Scientist: One arginine stands out on this target, a PilT protein domain protein from Deinococcus, because both helices of our 82-residue binder meet it.

The target sequence is MLPMTLPTRCVLDASSLLSYVLNKEGASSVAELLENSAMHAVTWTEMLTQLSRRSDVHEPDLVAARLKKVIRIDVGHEHDAELAGRLAALGPQSGLSLGDRYALAMAARLDVPVVTAHSHWAALDLSTLPGSLRIHSIR

The starting binder is MTPEEREKDEKFIEILDGIESELDGIAEEFPGNKEINKRVGDLFSGVSEALNADRVDEDLFDKVKNLFEELKEVVARARAAR

Predicted structure:
Amino acid sequence: MLPMTLPTRCVLDASSLLSYVLNKEGASSVAELLENSAMHAVTWTEMLTQLSRRSDVHEPDLVAARLKKVIRIDVGHEHDAELAGRLAALGPQSGLSLGDRYALAMAARLDVPVVTAHSHWAALDLSTLPGSLRIHSIR
Amino acid sequence: MTPEEREKDEKFIEILDGIESELDGIAEEFPGNKEINKRVGDLFSGVSEALNADRVDEDLFDKVKNLFEELKEVVARARAAR
């Protein structure tokens, strides 16, 4: 019911948020970006899958609930699906999961950076997406 | 999952995390190498698929490990050529 009152600052992929949860390299950088951050619901599904599988994640349901208090899970827009579909042209060697494509698509639509732990994203040809998408690698 | 299955899955995840970390380092070391970039991307896709499954598919895991060993040989040759 409550309206969104603050603009989205960045979009997180699963790798960046998992680095924060597991206190891996880049965790402090992610911590500084959490305020007004968002994650696409498709990406969140992948995040939940990893939280539930990892024995080094204590109480994954509680972790997920805490994360939702500081990041916004965004169901997105139908245009995100169109943009994510365009990224299939990169092929499997892009290394992009479905959740990654939605994170990139949403960040492009919102005109905000995408935050990732994957340095190879900087070399991707993202010309099929609108604008000049900014990629922030935490490593 | 049985305790045995859980222990096996944990070991697979640990190995996959290690591979993922090494892939990031290799990508940074060889940003313009087309063969290495292609192999790194394929491996990121395989690691991502394995980590996002409900449980580790042993065939996929073995495939990822084999591809990673092949990548290490390619990287070793690239380093020697510098």

What should I know about the evidence?

Colleague: Every structure and every verdict on binding here is computed, not measured. That arginine is the target's Arg53, which pairs with binder Asp9, lies against Ile13 and hydrogen-bonds to the binder's backbone at Ala50, Leu51 and Ala53.

Scientist: Is the binder's Glu28Tyr mutant predicted to bind better?

Colleague: No, comparably. This first-helix position trades packing on target Ser119 for His120. The pose shifts, gaining hydrogen bonds but losing salt bridges to target Arg53 and Arg139. We keep the starting design.

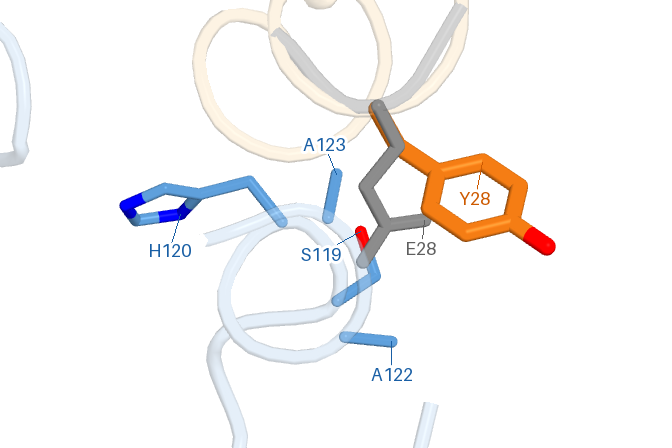
Glu28Tyr near target Ser119 and His120, with the old binder overlaid on the new pose: old side chain gray, new one orange, target residues blue. These views use one predicted model apiece and draw its polar contacts as dashes; the description keeps to bonds found in a majority of the models.

Scientist: How does Glu10Gln change affinity?

Colleague: The prediction is that it rises. In the first helix, glutamate already hydrogen-bonds to target Ser55; glutamine adds bonds to that residue's backbone and to target Asp56. Unlike a carboxylate, its amide can donate hydrogen bonds, which probably suits this loop. This becomes the working design.

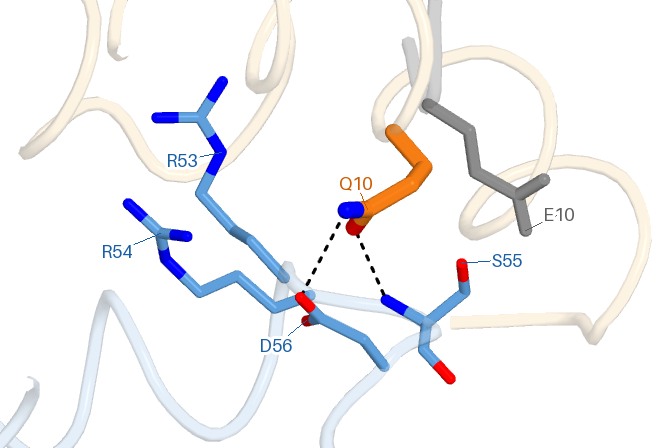
Glu10Gln beside target Arg53, Arg54, Ser55 and Asp56.

Scientist: Does Glu20Ile bind less well than the working design?

Colleague: Yes, less well in the model. The first-helix glutamate packs against target His118, whereas the mutant has no reliable placement. Perhaps this spot needs a flexible, polar side chain. Glu20 stays.

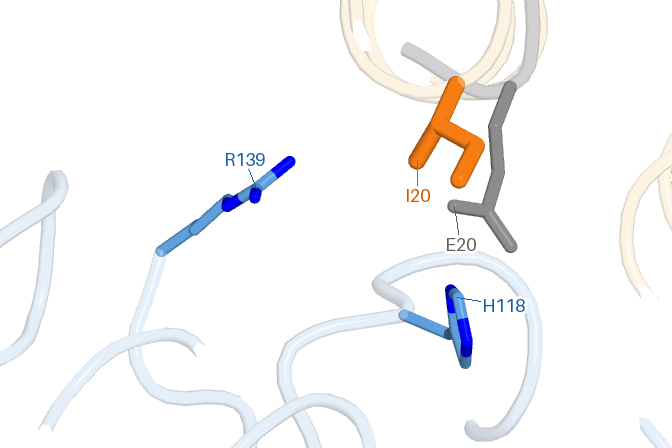
Glu20Ile with target His118 and Arg139.

Scientist: Does Arg6Ser + Asp24Ala undermine what we have?

Colleague: Yes, predicted binding falls sharply, with no convincing pose. In the first helix, Arg6 bonds to the backbone of target Ser52, Arg54 and Val57, while Asp24 engages target His120 and Arg139. Both replacements are shorter and uncharged, but we cannot apportion blame. Neither is kept.

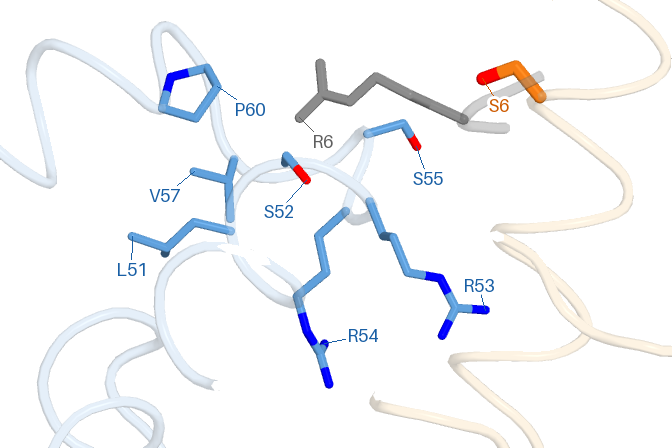
Arg6Ser near target Ser52, Arg54 and Val57.

Scientist: Tell me plainly whether Ser21Ala helps or harms.

Colleague: Neither, by the prediction. Both small side chains only graze target Arg139 from the first helix, so the hydroxyl seems to contribute little. We retain serine.

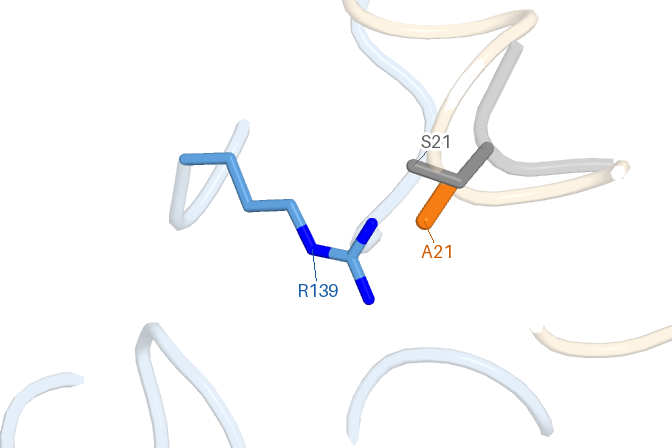
Ser21Ala beside target Arg139.

Scientist: How does Lys38Asn alter the interaction?

Colleague: The modelled interaction is enhanced. Lysine, in the second helix, hardly reaches target Gln93, whereas asparagine rests against it. Binder Phe44 also gains target His118, and Ser45 bonds to the backbone of target Gly95. The shorter, neutral residue may let this helix settle better. We carry it forward.

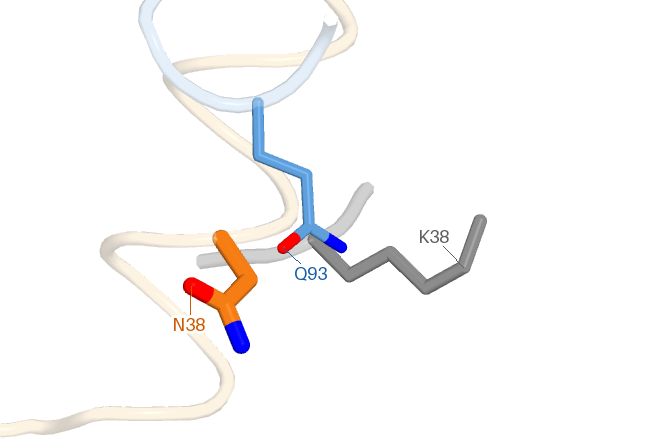
Lys38Asn beside target Gln93.

Scientist: Is Phe44Asp predicted to be the better binder?

Colleague: No, worse. The second-helix ring packs on target Gly95, His118 and His120. Aspartate hydrogen-bonds to target Ser119 and His120, but gives up the other two, and binder Asn38 leaves target Gln93. Polar bonds apparently cannot replace the ring's broad surface, so Phe44 remains.

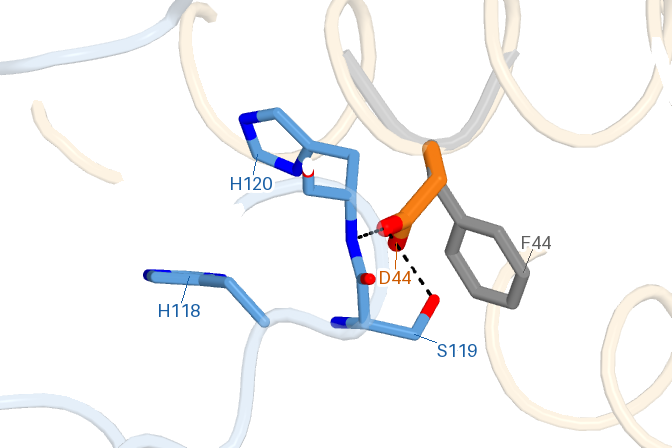
Phe44Asp with target His118, Ser119 and His120, the old binder overlaid on the new pose.

Scientist: What does Phe44Tyr + Ala53Gly do to affinity?

Colleague: It is expected to lower it. Tyrosine keeps target Gly95 and His120 but loses His118. Glycine, in the binder's loop, preserves the backbone bond to target Arg53. The added hydroxyl or a floppier loop could be responsible; we drop both.

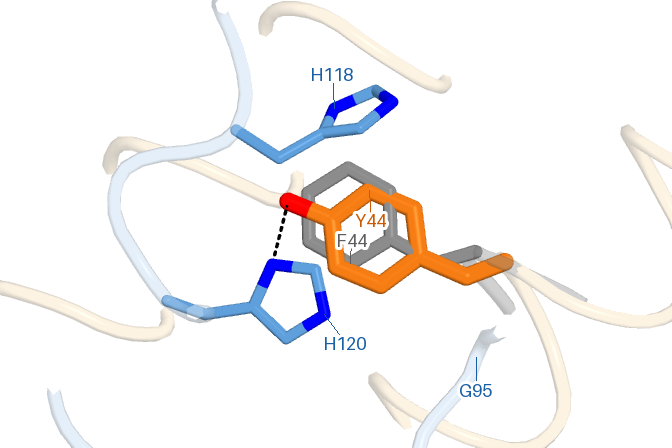
Phe44Tyr with target Gly95, His118 and His120.

Scientist: Does Ile13Ala bind less well?

Colleague: Yes, far less well by prediction, and its placement becomes uncertain. Isoleucine lies against target Arg53 and Arg54. Arginine's hydrocarbon stem offers a packing surface, which a lone methyl probably cannot cover. We keep Ile13.

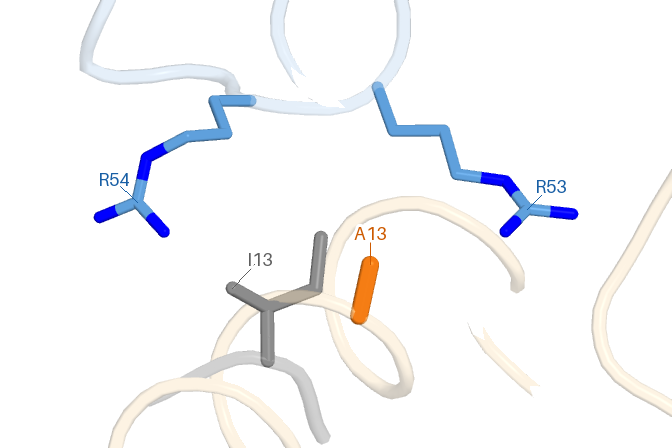
Ile13Ala beside target Arg53 and Arg54.

Scientist: Does Ser21Glu + Asp42Leu undermine the working design?

Colleague: No, it is predicted to build on it. Glutamate forms a salt bridge with target Lys24, which serine did not. On the second helix, aspartate's contact with target Gln93 gives way to leucine against Pro92, a nonpolar pairing. Either could explain the gain, and both go forward.

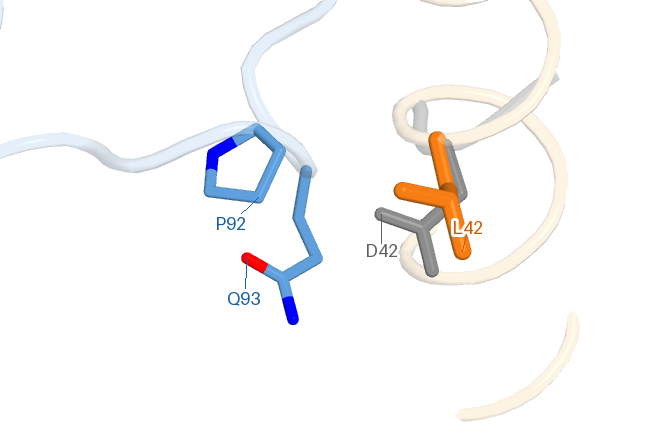
Asp42Leu beside target Pro92 and Gln93.

Scientist: Does Ile13Glu help or harm?

Colleague: It harms computed binding. Despite its opposite charge, glutamate only brushes target Arg53 and loses Arg54, and binder Asp9 loses its salt bridge. Nonpolar character seems more useful here than charge, so we discard it.

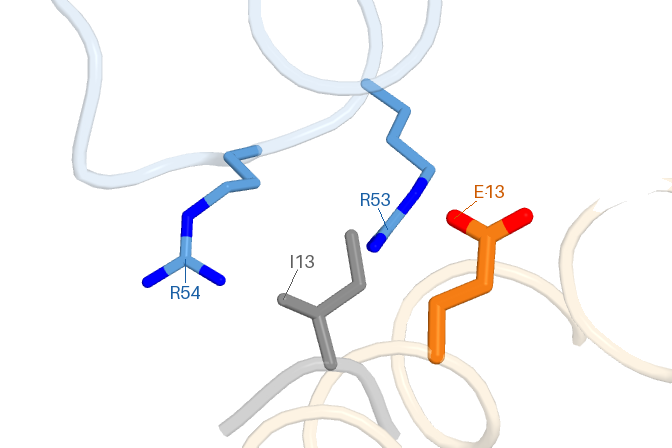
Ile13Glu beside target Arg53 and Arg54.

Scientist: And how does Ile13Val alter the interaction?

Colleague: Its predicted strength is essentially unaltered. Valine also makes little contact with target Arg53, though binder Asp17 gains a salt bridge to target Lys24. A branched, nonpolar residue may suffice, but contacts alone don't explain why valine outdoes glutamate. Isoleucine stays.

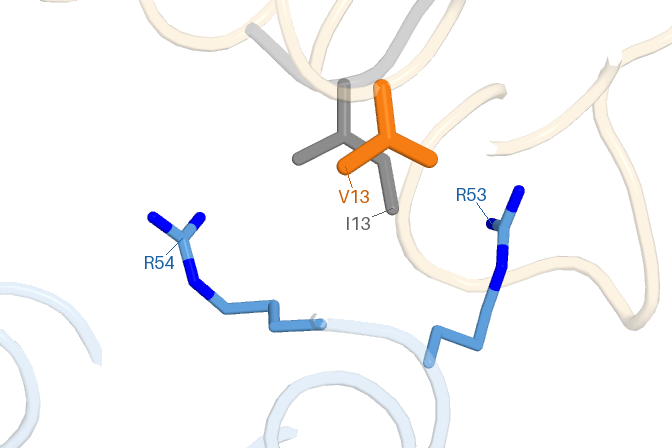
Ile13Val beside target Arg53 and Arg54.

Scientist: Is Val56Gln predicted to bind better?

Colleague: No, about the same. Either residue in this binder loop merely skims target Arg53, so the position looks peripheral. We leave valine.

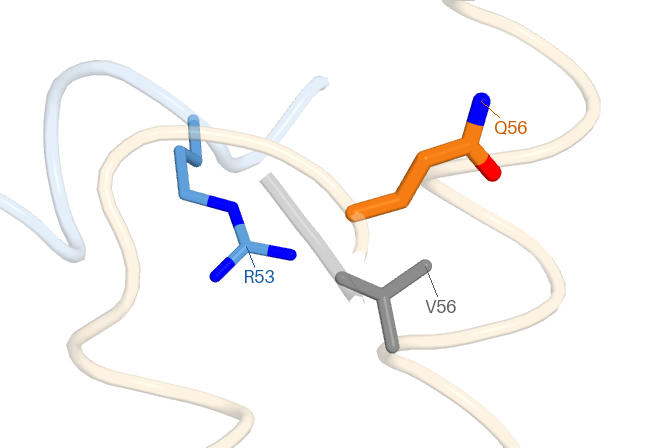
Val56Gln near target Arg53.

Scientist: How does Gln10Arg change affinity?

Colleague: Modelled affinity falls. Arginine still packs on target Ser55 but loses the bond to its backbone. With glutamate also trailing glutamine, a neutral amide seems the best fit for this loop of mixed charges. Gln10 stays.

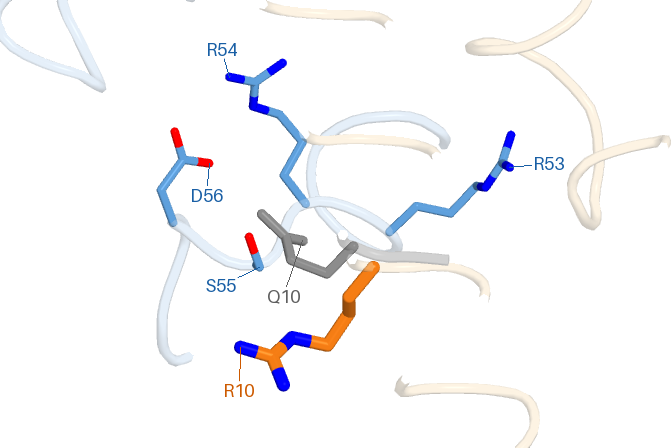
Gln10Arg beside target Arg53, Arg54, Ser55 and Asp56.

Scientist: Does Asp24Tyr bind less well than the working design?

Colleague: No, it is predicted to bind better. Aspartate's salt bridge to target Arg139 is replaced by a ring lying against Ala117, His118 and Arg139. That wider surface plausibly outweighs the lost charge pair and some packing lost by binder Ile13, Glu20 and Phe44. This is now the working design.

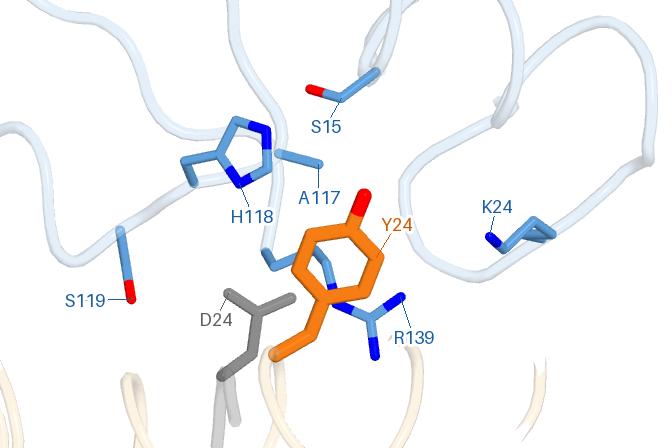
Asp24Tyr with target Ala117, His118 and Arg139.

Scientist: Does Glu28Ala undermine it?

Colleague: No, it keeps pace in the model. Glutamate pairs with target Arg139 but sits near the like-charged Glu25. Alanine sheds both and bonds to target Ser119 through its backbone. The losses and gains may cancel; we keep glutamate.

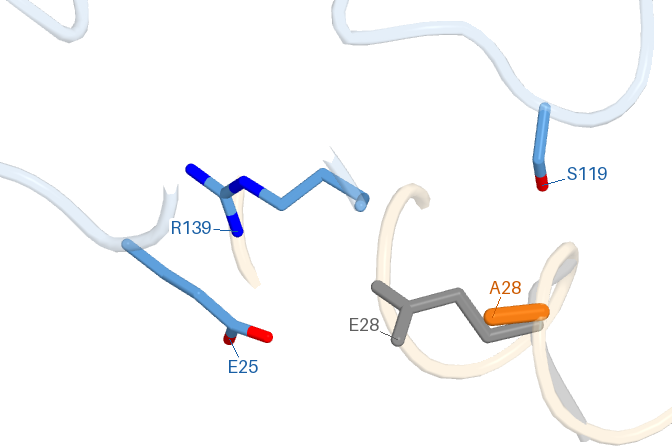
Glu28Ala with target Glu25, Ser119 and Arg139.

Scientist: Plainly, does Asp17Ser help or harm?

Colleague: The prediction says neither. This first-helix aspartate bridges to target Arg54 while lying close to the target's Asp56. Serine keeps a hydrogen bond to Arg54 without the repulsion, perhaps an even trade. Asp17 remains.

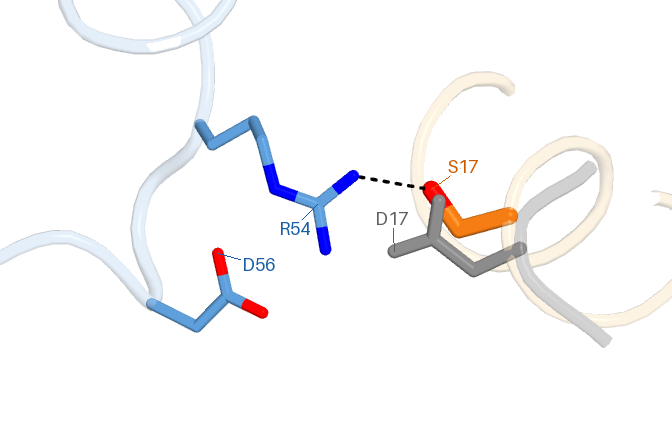
Asp17Ser between target Arg54 and Asp56.

Scientist: What does Arg6Met + Glu21Arg do to the interaction?

Colleague: It diminishes it, as computed. Position 6 now has no lasting target contact with either residue. Glu21, however, bridges to target Lys24 and Arg139, and arginine loses both. Charge reversal is the likelier cause, although it isn't isolated. Neither edit is kept.

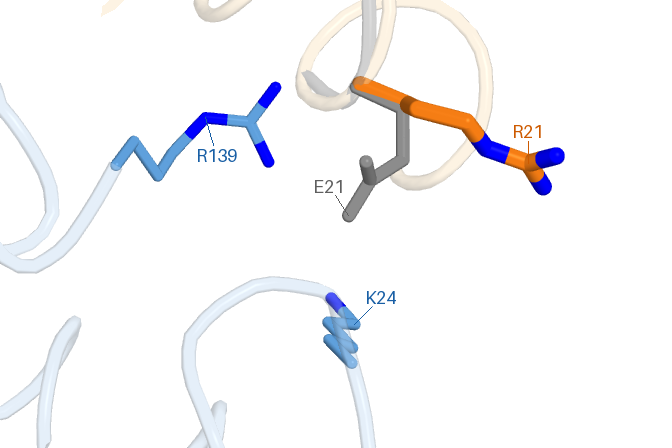
Glu21Arg with target Lys24 and Arg139.

Scientist: Is Gly41Lys predicted to be the better binder?

Colleague: No, much worse. This second-helix glycine makes a backbone-to-backbone hydrogen bond with target Gly95. Lysine instead packs on target Gln93, Ser94 and His120, while binder Asn38 and Glu28 lose contacts. Its bulk probably prevents the backbones from meeting. Glycine stays.

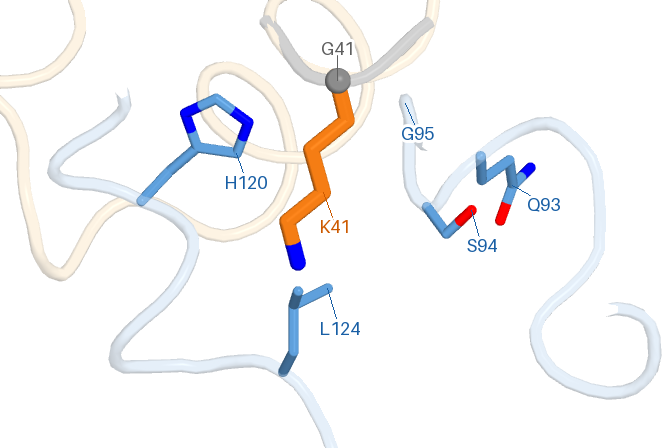
Gly41Lys with target Gln93, Ser94, Gly95 and His120.

Scientist: Which design comes out best overall?

Colleague: The one carrying Glu10Gln + Ser21Glu + Asp24Tyr + Lys38Asn + Asp42Leu. It is predicted to bind far better than the start, with a confidently modelled interface.

Its sequence is MTPEEREKDQKFIEILDGIEEELYGIAEEFPGNKEINNRVGLLFSGVSEALNADRVDEDLFDKVKNLFEELKEVVARARAAR

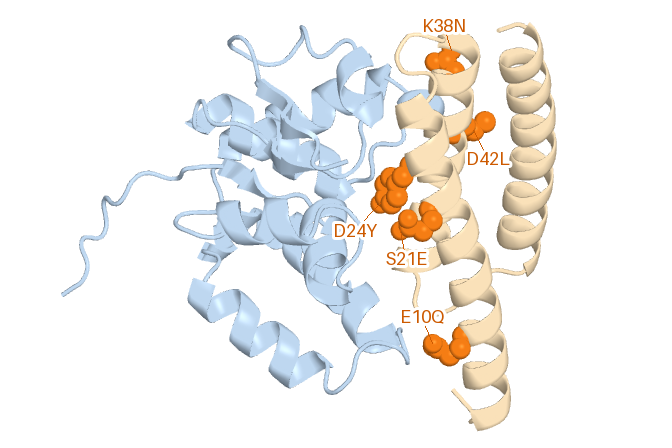
The final complex, target pale blue and binder pale orange, with side chains that differ from the start as orange spheres.

Scientist: So what does this target want from a binder?

Colleague: On the first helix, the predictions favor an amide at 10 for target Ser55, a branched nonpolar residue at 13 against target Arg53, and tyrosine at 24 against target Ala117, His118 and Arg139. They also favor keeping Glu20, and probably an acid at 21 for target Lys24 and Arg139.

On the second helix, they favor asparagine at 38 by target Gln93, glycine at 41 against target Gly95, and phenylalanine at 44 on the target's histidines. Leucine at 42 fits target Pro92, though it only appears in a paired edit. Binder Asp9 and the backbone at 50, 51 and 53 hold target Arg53 in both the starting and final models, while positions 17, 28 and 56 tolerate the substitutions tried.

The predictions argue against charge at 10 or 44, alanine or glutamate at 13, isoleucine at 20, probably a positive charge at 21, and bulk at 41, where the two backbones meet.